# Mutating a minibinder against a Digenea UPF0506 protein

Target, a UPF0506 domain-containing protein from Digenea: MQFTQTTSIFTALLMLLVVSNTERCGQLGEKCSRFYKDQLPCCWPNKCQQVDEYTGKCVTCIKTDEFCVDSSECCSKSCHLYLCT

Starting binder, 75 residues: GESAEEIVKRFGKEKLEKMKKEAGKKGKNPEDEKKIEKMERAIEIFANLFKDVDDVSEEEIKEALEKFLDKFVKA

Predicted structure:
Amino acid sequence: MQFTQTTSIFTALLMLLVVSNTERCGQLGEKCSRFYKDQLPCCWPNKCQQVDEYTGKCVTCIKTDEFCVDSSECCSKSCHLYLCT
Amino acid sequence: GESAEEIVKRFGKEKLEKMKKEAGKKGKNPEDEKKIEKMERAIEIFANLFKDVDDVSEEEIKEALEKFLDKFVKA
């Protein structure tokens, strides 16, 4: 009994799903967003630096006066009132 | 008393009204309308961040809001 044809179709469908799912995070310099549900996060340990209402960029640390929720995200290691100090 | 979220909305509304007044002097302009829409959305986003924030002065909130808007709604 040969399953090669059905296995290949199933494997191809799985590969399509895996490919779609394996790119779940942005690399350094790629787009991200913190304010939209459908945006990709940045791959750990990179942080999403929100550039404007719609878009952000993945960075190694978030710059002064840029949006943050946690102090560890900031280049300064200090987040005050949702802005890096 | 007034919550931090309400304070953000109040200061945001003041800045928004100034922007609308300045745009009105020039007449209707699509670029100004887009800027106003971006400002409205930015204020709402920032205000939502302050729903559970306590023990912050109005002056600190105003300063933070101005910095946030400068970054998100570039002139």

The site on the target combines hydrophobic and aromatic loop residues (F35, Y36, Y54, F67, L81, Y82, L83) with acidic ones (D52, E53, D65, E66). The binder meets it mainly with helices 2 and 3. All structures and binding effects here are computed, not measured.

Each mutant is made from the best design so far and compared with it. Residues belong to the binder unless labelled as the target's.

## F46L + L49I

How does helix 2 respond to two hydrophobic substitutions?

Prediction: Binding is greatly reduced. L49 originally rests against target F67 and Y82, with a backbone hydrogen bond to the latter, while F46 only grazes the site. The mutant cannot be placed reliably, so its contacts are unknown.

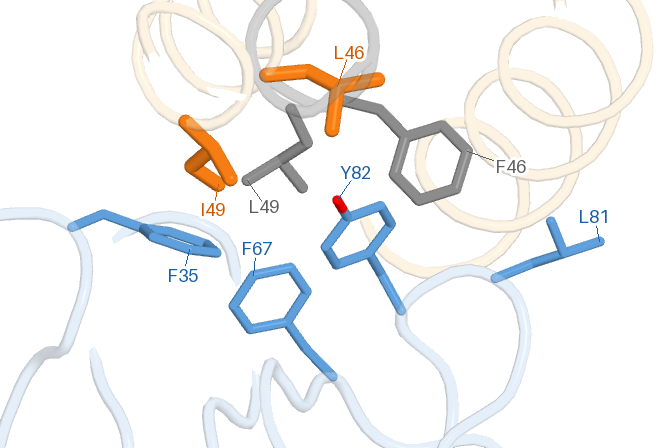
F46L + L49I near target F35, F67, L81 and Y82, with old side chains gray, new ones orange and target residues blue. Only one of the repeated predictions is pictured each time, with dashes for its possible hydrogen bonds; the text counts only contacts that most of the models share.

## I45T + L49I

What if L49I accompanies a polar residue at 45?

Prediction: The mutant comes out behind, with an uncertain binding position. Threonine offers less hydrophobic surface than I45, which touches target F35.

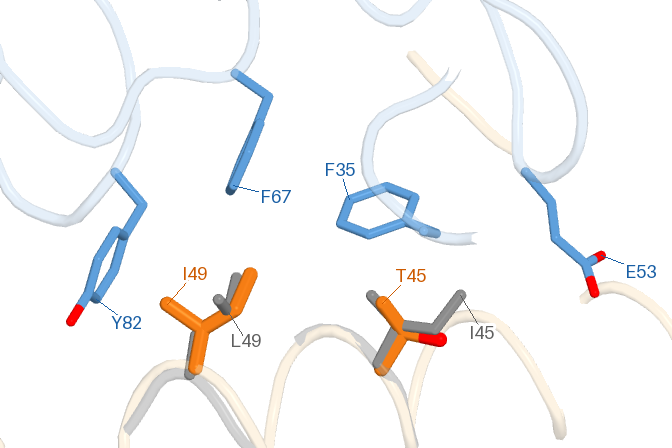
I45T + L49I, overlaid on the earlier design's pose, near target F35, F67 and Y82.

## K38Q + L49I

And if L49I accompanies the removal of a charge?

Prediction: Affinity decreases, again without a dependable pose. K38 only brushes target E53, making the recurring L49I the likelier cause, though it is never tested alone. Isoleucine branches close to the backbone and may fit poorly against the target's rings.

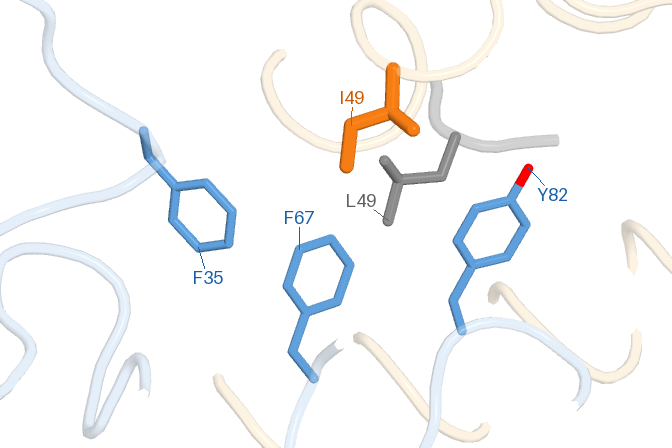
L49I near target F35, F67 and Y82.

## I45M + F72M

What does a methionine on each interface helix do?

Prediction: Binding is greatly improved. Both methionines keep their predecessors' contact with target F35. M72 also retains target Q50 and D52 but leaves target E53, and R41 shifts its hydrogen bond from target Y36 to Y54. Flexible, unbranched side chains may settle better around target F35, though neither mutation can be credited separately. Both are carried forward.

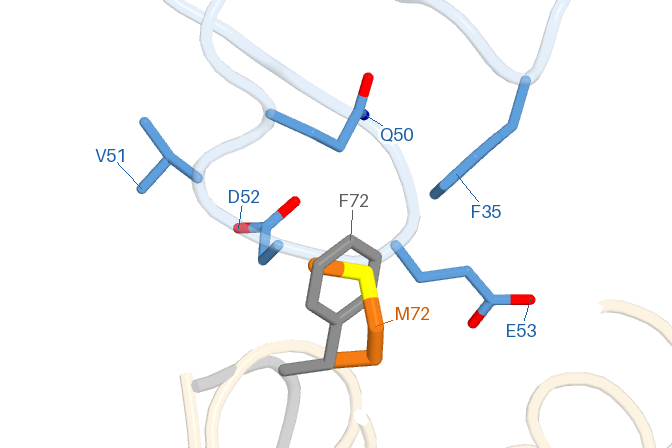
F72M beside target F35, Q50, D52 and E53.

## K34E + K38R + A64S

How do new charged side chains on helix 2 and a hydroxyl on helix 3 fare?

Prediction: This mutant comes out ahead. S64 keeps alanine's contact with target L81 and adds a hydrogen bond to its backbone, a plausible source of the gain. R38 grazes target Y54 as well as E53, position 34 still has no lasting contact, and F46 now lies against target Y82. All three mutations are kept.

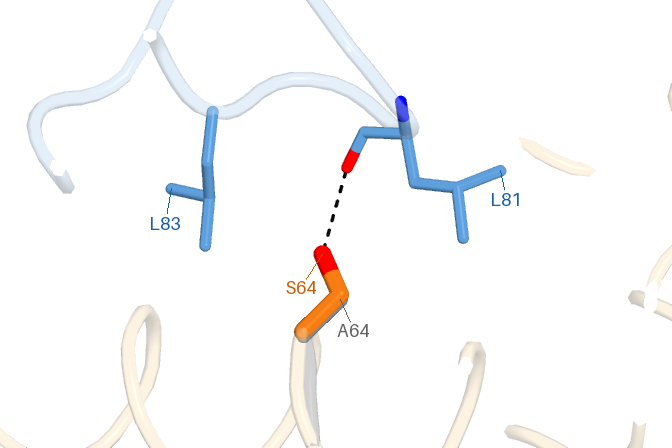
A64S beside target L81 and L83.

## A42R + F50M + K62E

What follows from two new charges and a methionine at 50?

Prediction: Affinity decreases sharply. R42 gains a salt bridge to target E53, and position 62 stays clear of the target. However, F50 touches both target L81 and Y82, whereas M50 holds only L81. F46 also loses target Y82, and F68 loses target F35, suggesting that the ring at 50 supports the surrounding packing.

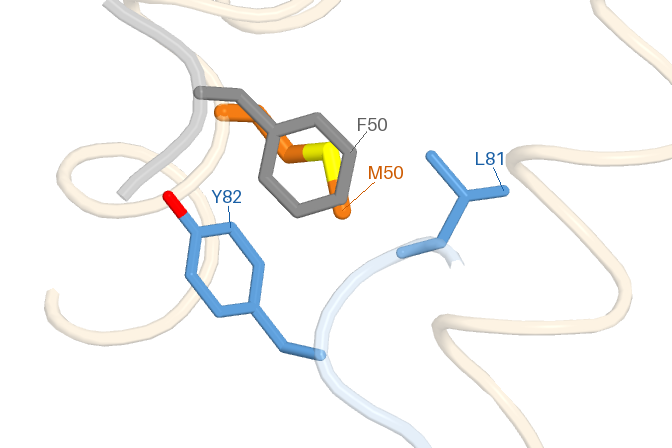
F50M beside target L81 and Y82.

## R38K + F50M + S64A + M72F

What if F50M comes with three returns to the starting sequence?

Prediction: The combination is harmful. F72 reaches more of the target than M72, adding E53 and F67, but A64 gives up the hydrogen bond to target L81. Positions 50 and 46 again lose target Y82, and F68 loses target F35.

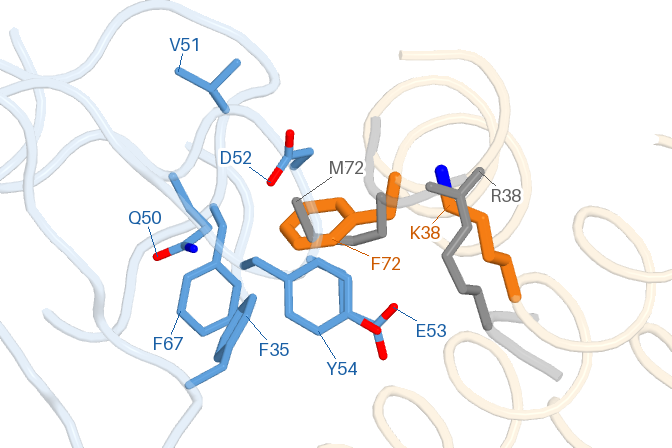
M72F + R38K near target F35, D52, E53, Y54 and F67.

## F46Y + L49R + E60D + M72F

How does the interface take more polar residues at 46 and 49, with two helix 3 changes?

Prediction: The mutant is far inferior by the score, and its placement is unresolved. L49R puts a charge where leucine meets target F67 and Y82, which is probably costly. Shortening E60 may also break its hydrogen bond to target H80.

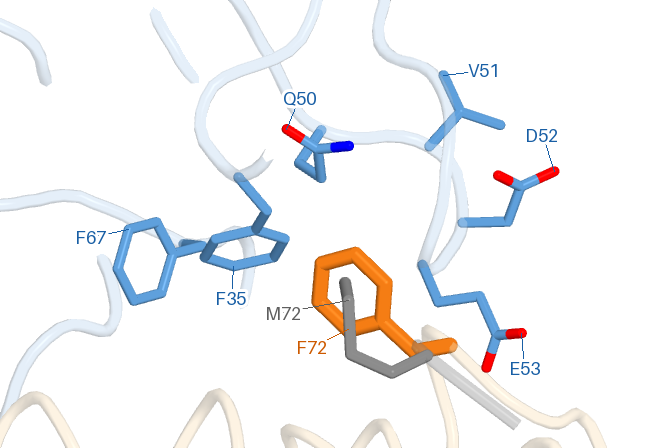
M72F near target F35, Q50, D52 and F67.

## F50Y + S64L + K67H + F68L

What happens when F50 gains a hydroxyl and the middle of helix 3 is rebuilt?

Prediction: Binding is strongly reduced, and no trustworthy pose emerges. Leucine cannot make the side-chain hydrogen bond of S64, and the shorter, mostly neutral histidine is unlikely to preserve the salt bridge from K67 to target D65.

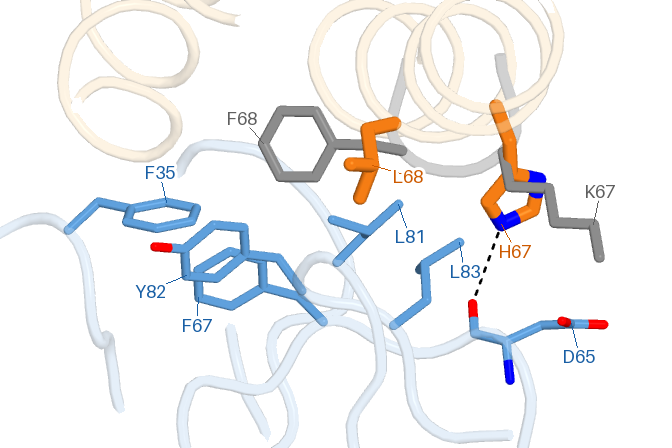
F68L + K67H near target F35, D65, F67 and L83.

## R41Q + F50Y + F68L + K71G

What if F50Y and F68L accompany the removal of two positive charges?

Prediction: Affinity decreases. Y50 keeps target L81 and Y82 and adds a backbone hydrogen bond to the former. L68 leaves target F35 for Y82 and L83, retaining target F67. Q41 hydrogen-bonds to target Y36, but the salt bridges from 41 to target E53 and from 71 to target E66 disappear. These losses may outweigh the new contacts.

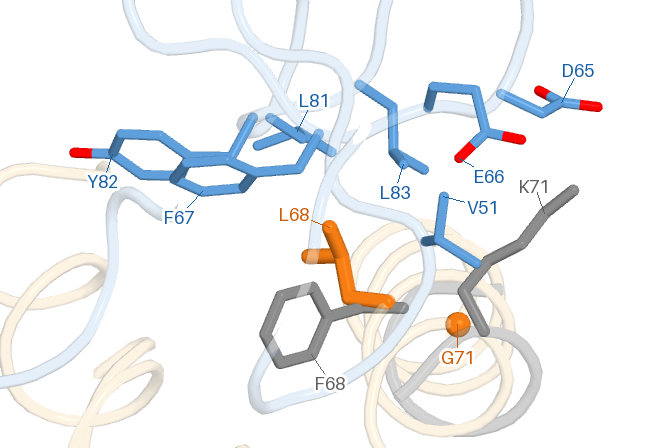
F68L + K71G near target D65, E66, F67, Y82 and L83.

## G1S + A42R + E44T + F50M

How do A42R and F50M behave with changes at the N-terminus and elsewhere on helix 2?

Prediction: The mutant falls far behind. Positions 1 and 44 have no stable target contact before or after. R42 again pairs with target E53, while positions 46 and 50 lose target Y82 and F68 loses target F35.

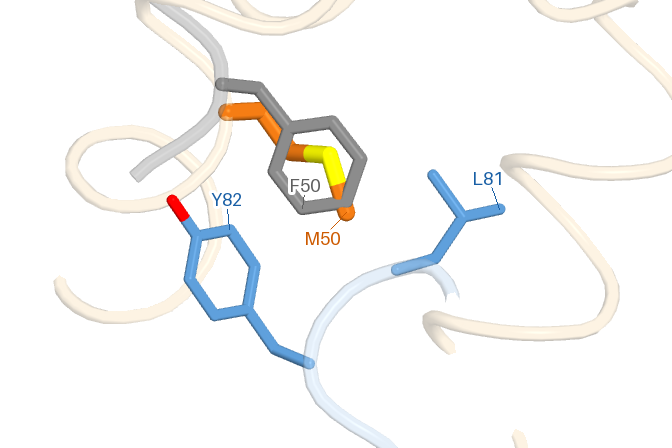
F50M next to target L81 and Y82.

## F50V + K67N + F68D

What comes of smaller side chains at 50, 67 and 68?

Prediction: These mutations are very harmful together, leaving the pose in doubt. Valine has less reach toward target L81 and Y82, and asparagine cannot form a salt bridge to target D65. Aspartate brings a charge to the hydrophobic spot where F68 meets target F35 and F67.

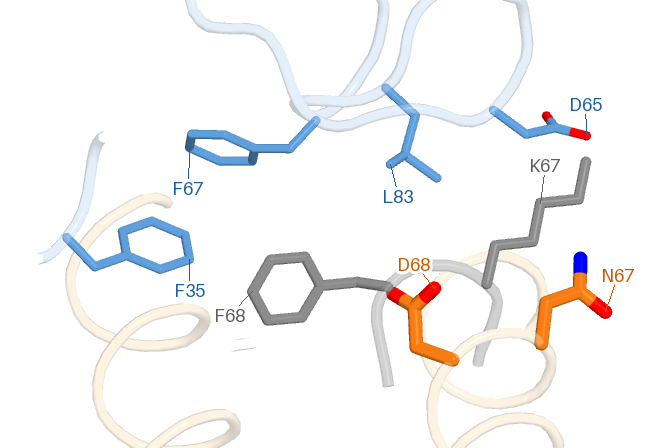
F68D + K67N, overlaid on the earlier design's pose, near target F35, D65, F67 and L83.

## G1S + E33L + F50M + S64R

What does arginine at 64 do alongside F50M and two outlying changes?

Prediction: Binding is greatly reduced. R64 spreads across target H80, L81 and L83 but loses serine's hydrogen bond. This time M50 keeps target Y82 and loses L81, and F46 again leaves target Y82. New contacts elsewhere, including a backbone hydrogen bond from M72 to target E53, apparently do not compensate.

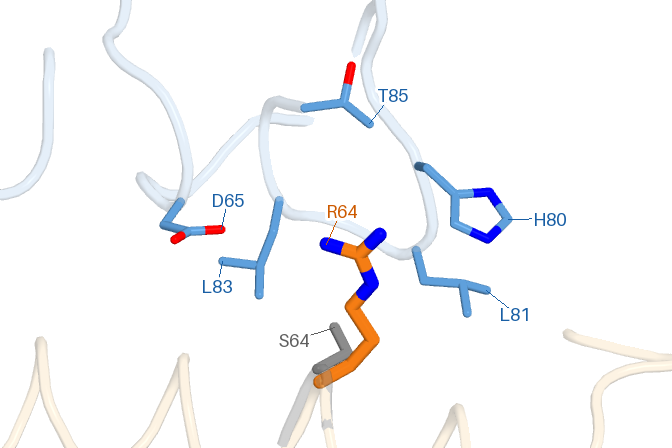
S64R beside target H80, L81 and L83.

## E60A + S64W + F68T + M72N

How does helix 3 respond when tryptophan enters and three other residues shrink?

Prediction: Affinity decreases steeply, with no reliable placement. The side chains that hydrogen-bond to target H80 and L81 are replaced, and tryptophan may crowd the site. Polar residues at 68 and 72 also remove hydrophobic cover from target F35.

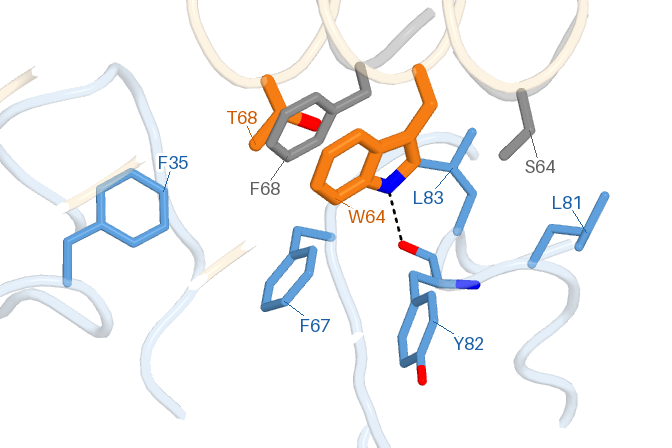
S64W + F68T near target F35, F67, L81 and L83.

## A42R + F50M

What does this pair do by itself?

Prediction: It is far inferior by the score. The salt bridge from R42 to target E53 returns, as do the losses at target Y82 and F35. The pair therefore suffices for a large drop without K62E, G1S or E44T.

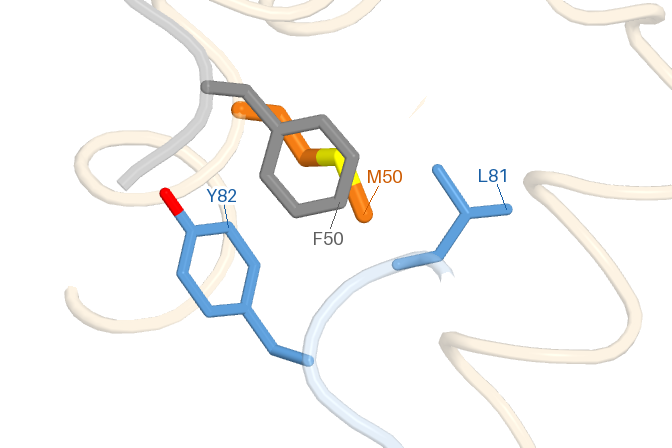
F50M with target L81 and Y82.

## G1S + M19L + G24A + V56A

What is the effect of changing the N-terminus, helix 1 and a loop?

Prediction: Binding is improved. A56 touches target L81 just as valine does, and the other positions stay off the target, so contacts do not explain the gain. Alanine at 24 may stabilize helix 1 better than glycine. All four mutations are carried forward.

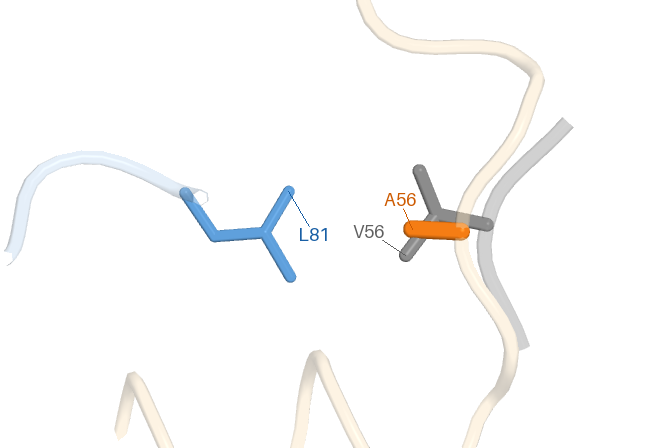
V56A beside target L81.

## N29S + A42R

How does A42R fare with a loop mutation as its partner?

Prediction: Affinity increases. Where alanine has no lasting contact, R42 lies against target F35 and forms a salt bridge to target E53. E34 and R38 also settle against target Y54, and R38 against target E53. Position 29 remains off the target. Both mutations are kept, and the result points to F50M as the likely problem in the earlier A42R mutants.

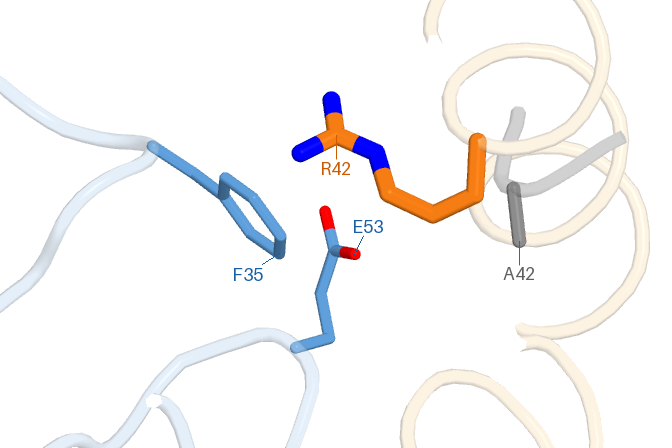
A42R beside target F35 and E53.

## M45L + L49F

What if helix 2 carries leucine at 45 and an aromatic ring at 49?

Prediction: The mutant comes out far behind. F49 keeps leucine's contacts and adds target F35 and V69, but position 45 loses target F67. Farther along, E34 loses target Y54 and R38 loosens from target E53. The larger ring may displace the helix, so extra local contact need not mean a better fit.

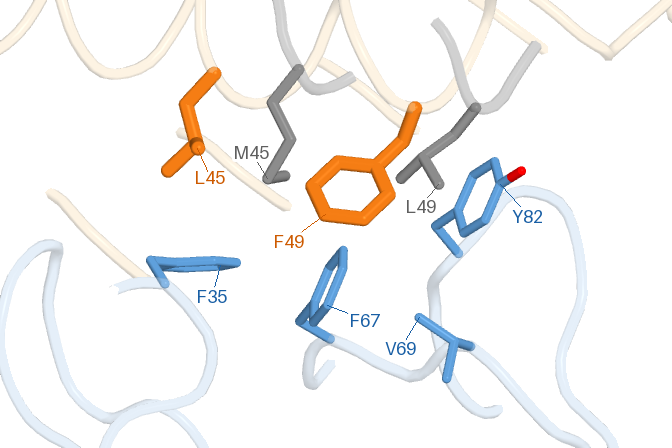
M45L + L49F near target F35, F67, V69 and Y82.

## I61Y + S64F + K71Y + M72I

How does helix 3 take three aromatic rings and an isoleucine?

Prediction: Binding is severely reduced, and the pose is uncertain. F64 lacks the hydroxyl that bonds to target L81, and Y71 lacks the charge that pairs with target E66. Added bulk may contribute, but the effects cannot be separated.

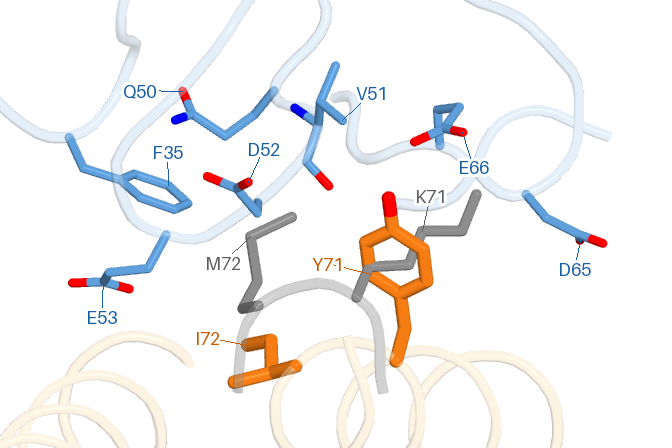
K71Y + M72I, overlaid on the earlier design's pose, near target F35, Q50, D52 and E66.

## The resulting design

The best design overall is the N29S + A42R mutant: SESAEEIVKRFGKEKLEKLKKEAAKKGKSPEDEEKIERMERRIEMFANLFKDVDDASEEEIKESLEKFLDKMVKA

It carries G1S + M19L + G24A + N29S + K34E + K38R + A42R + I45M + V56A + A64S + F72M. Its interface is modelled with confidence, and its predicted binding is far better than the starting binder's.

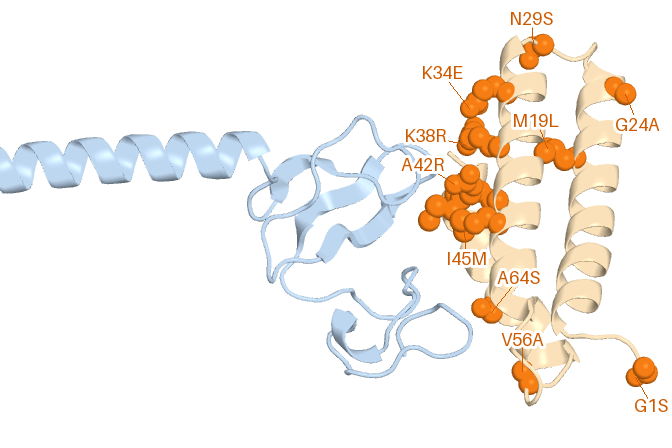
The final complex, with the target pale blue, the binder pale orange and side chains that differ from the start as orange spheres.

## What this target wants

The predictions favor a hydrophobic center: M45, F68 and M72 around target F35, F46 and L49 against target F67 and Y82, and F50 spanning target L81 and Y82. Near target L81, they favor small residues, with A56 in contact and S64 hydrogen-bonding to its backbone.

Around that center, they favor long, positive side chains: R38, R41 and R42 near target E53, K67 at target D65, and K71 at target E66. E34 and R41 add hydrogen bonds to target Y54.

Because mutations come in groups, the warnings are inferences. The predictions argue against replacing L49 or F50, enlarging position 64, putting polar or charged residues in the hydrophobic center, and giving up the salt bridges around it.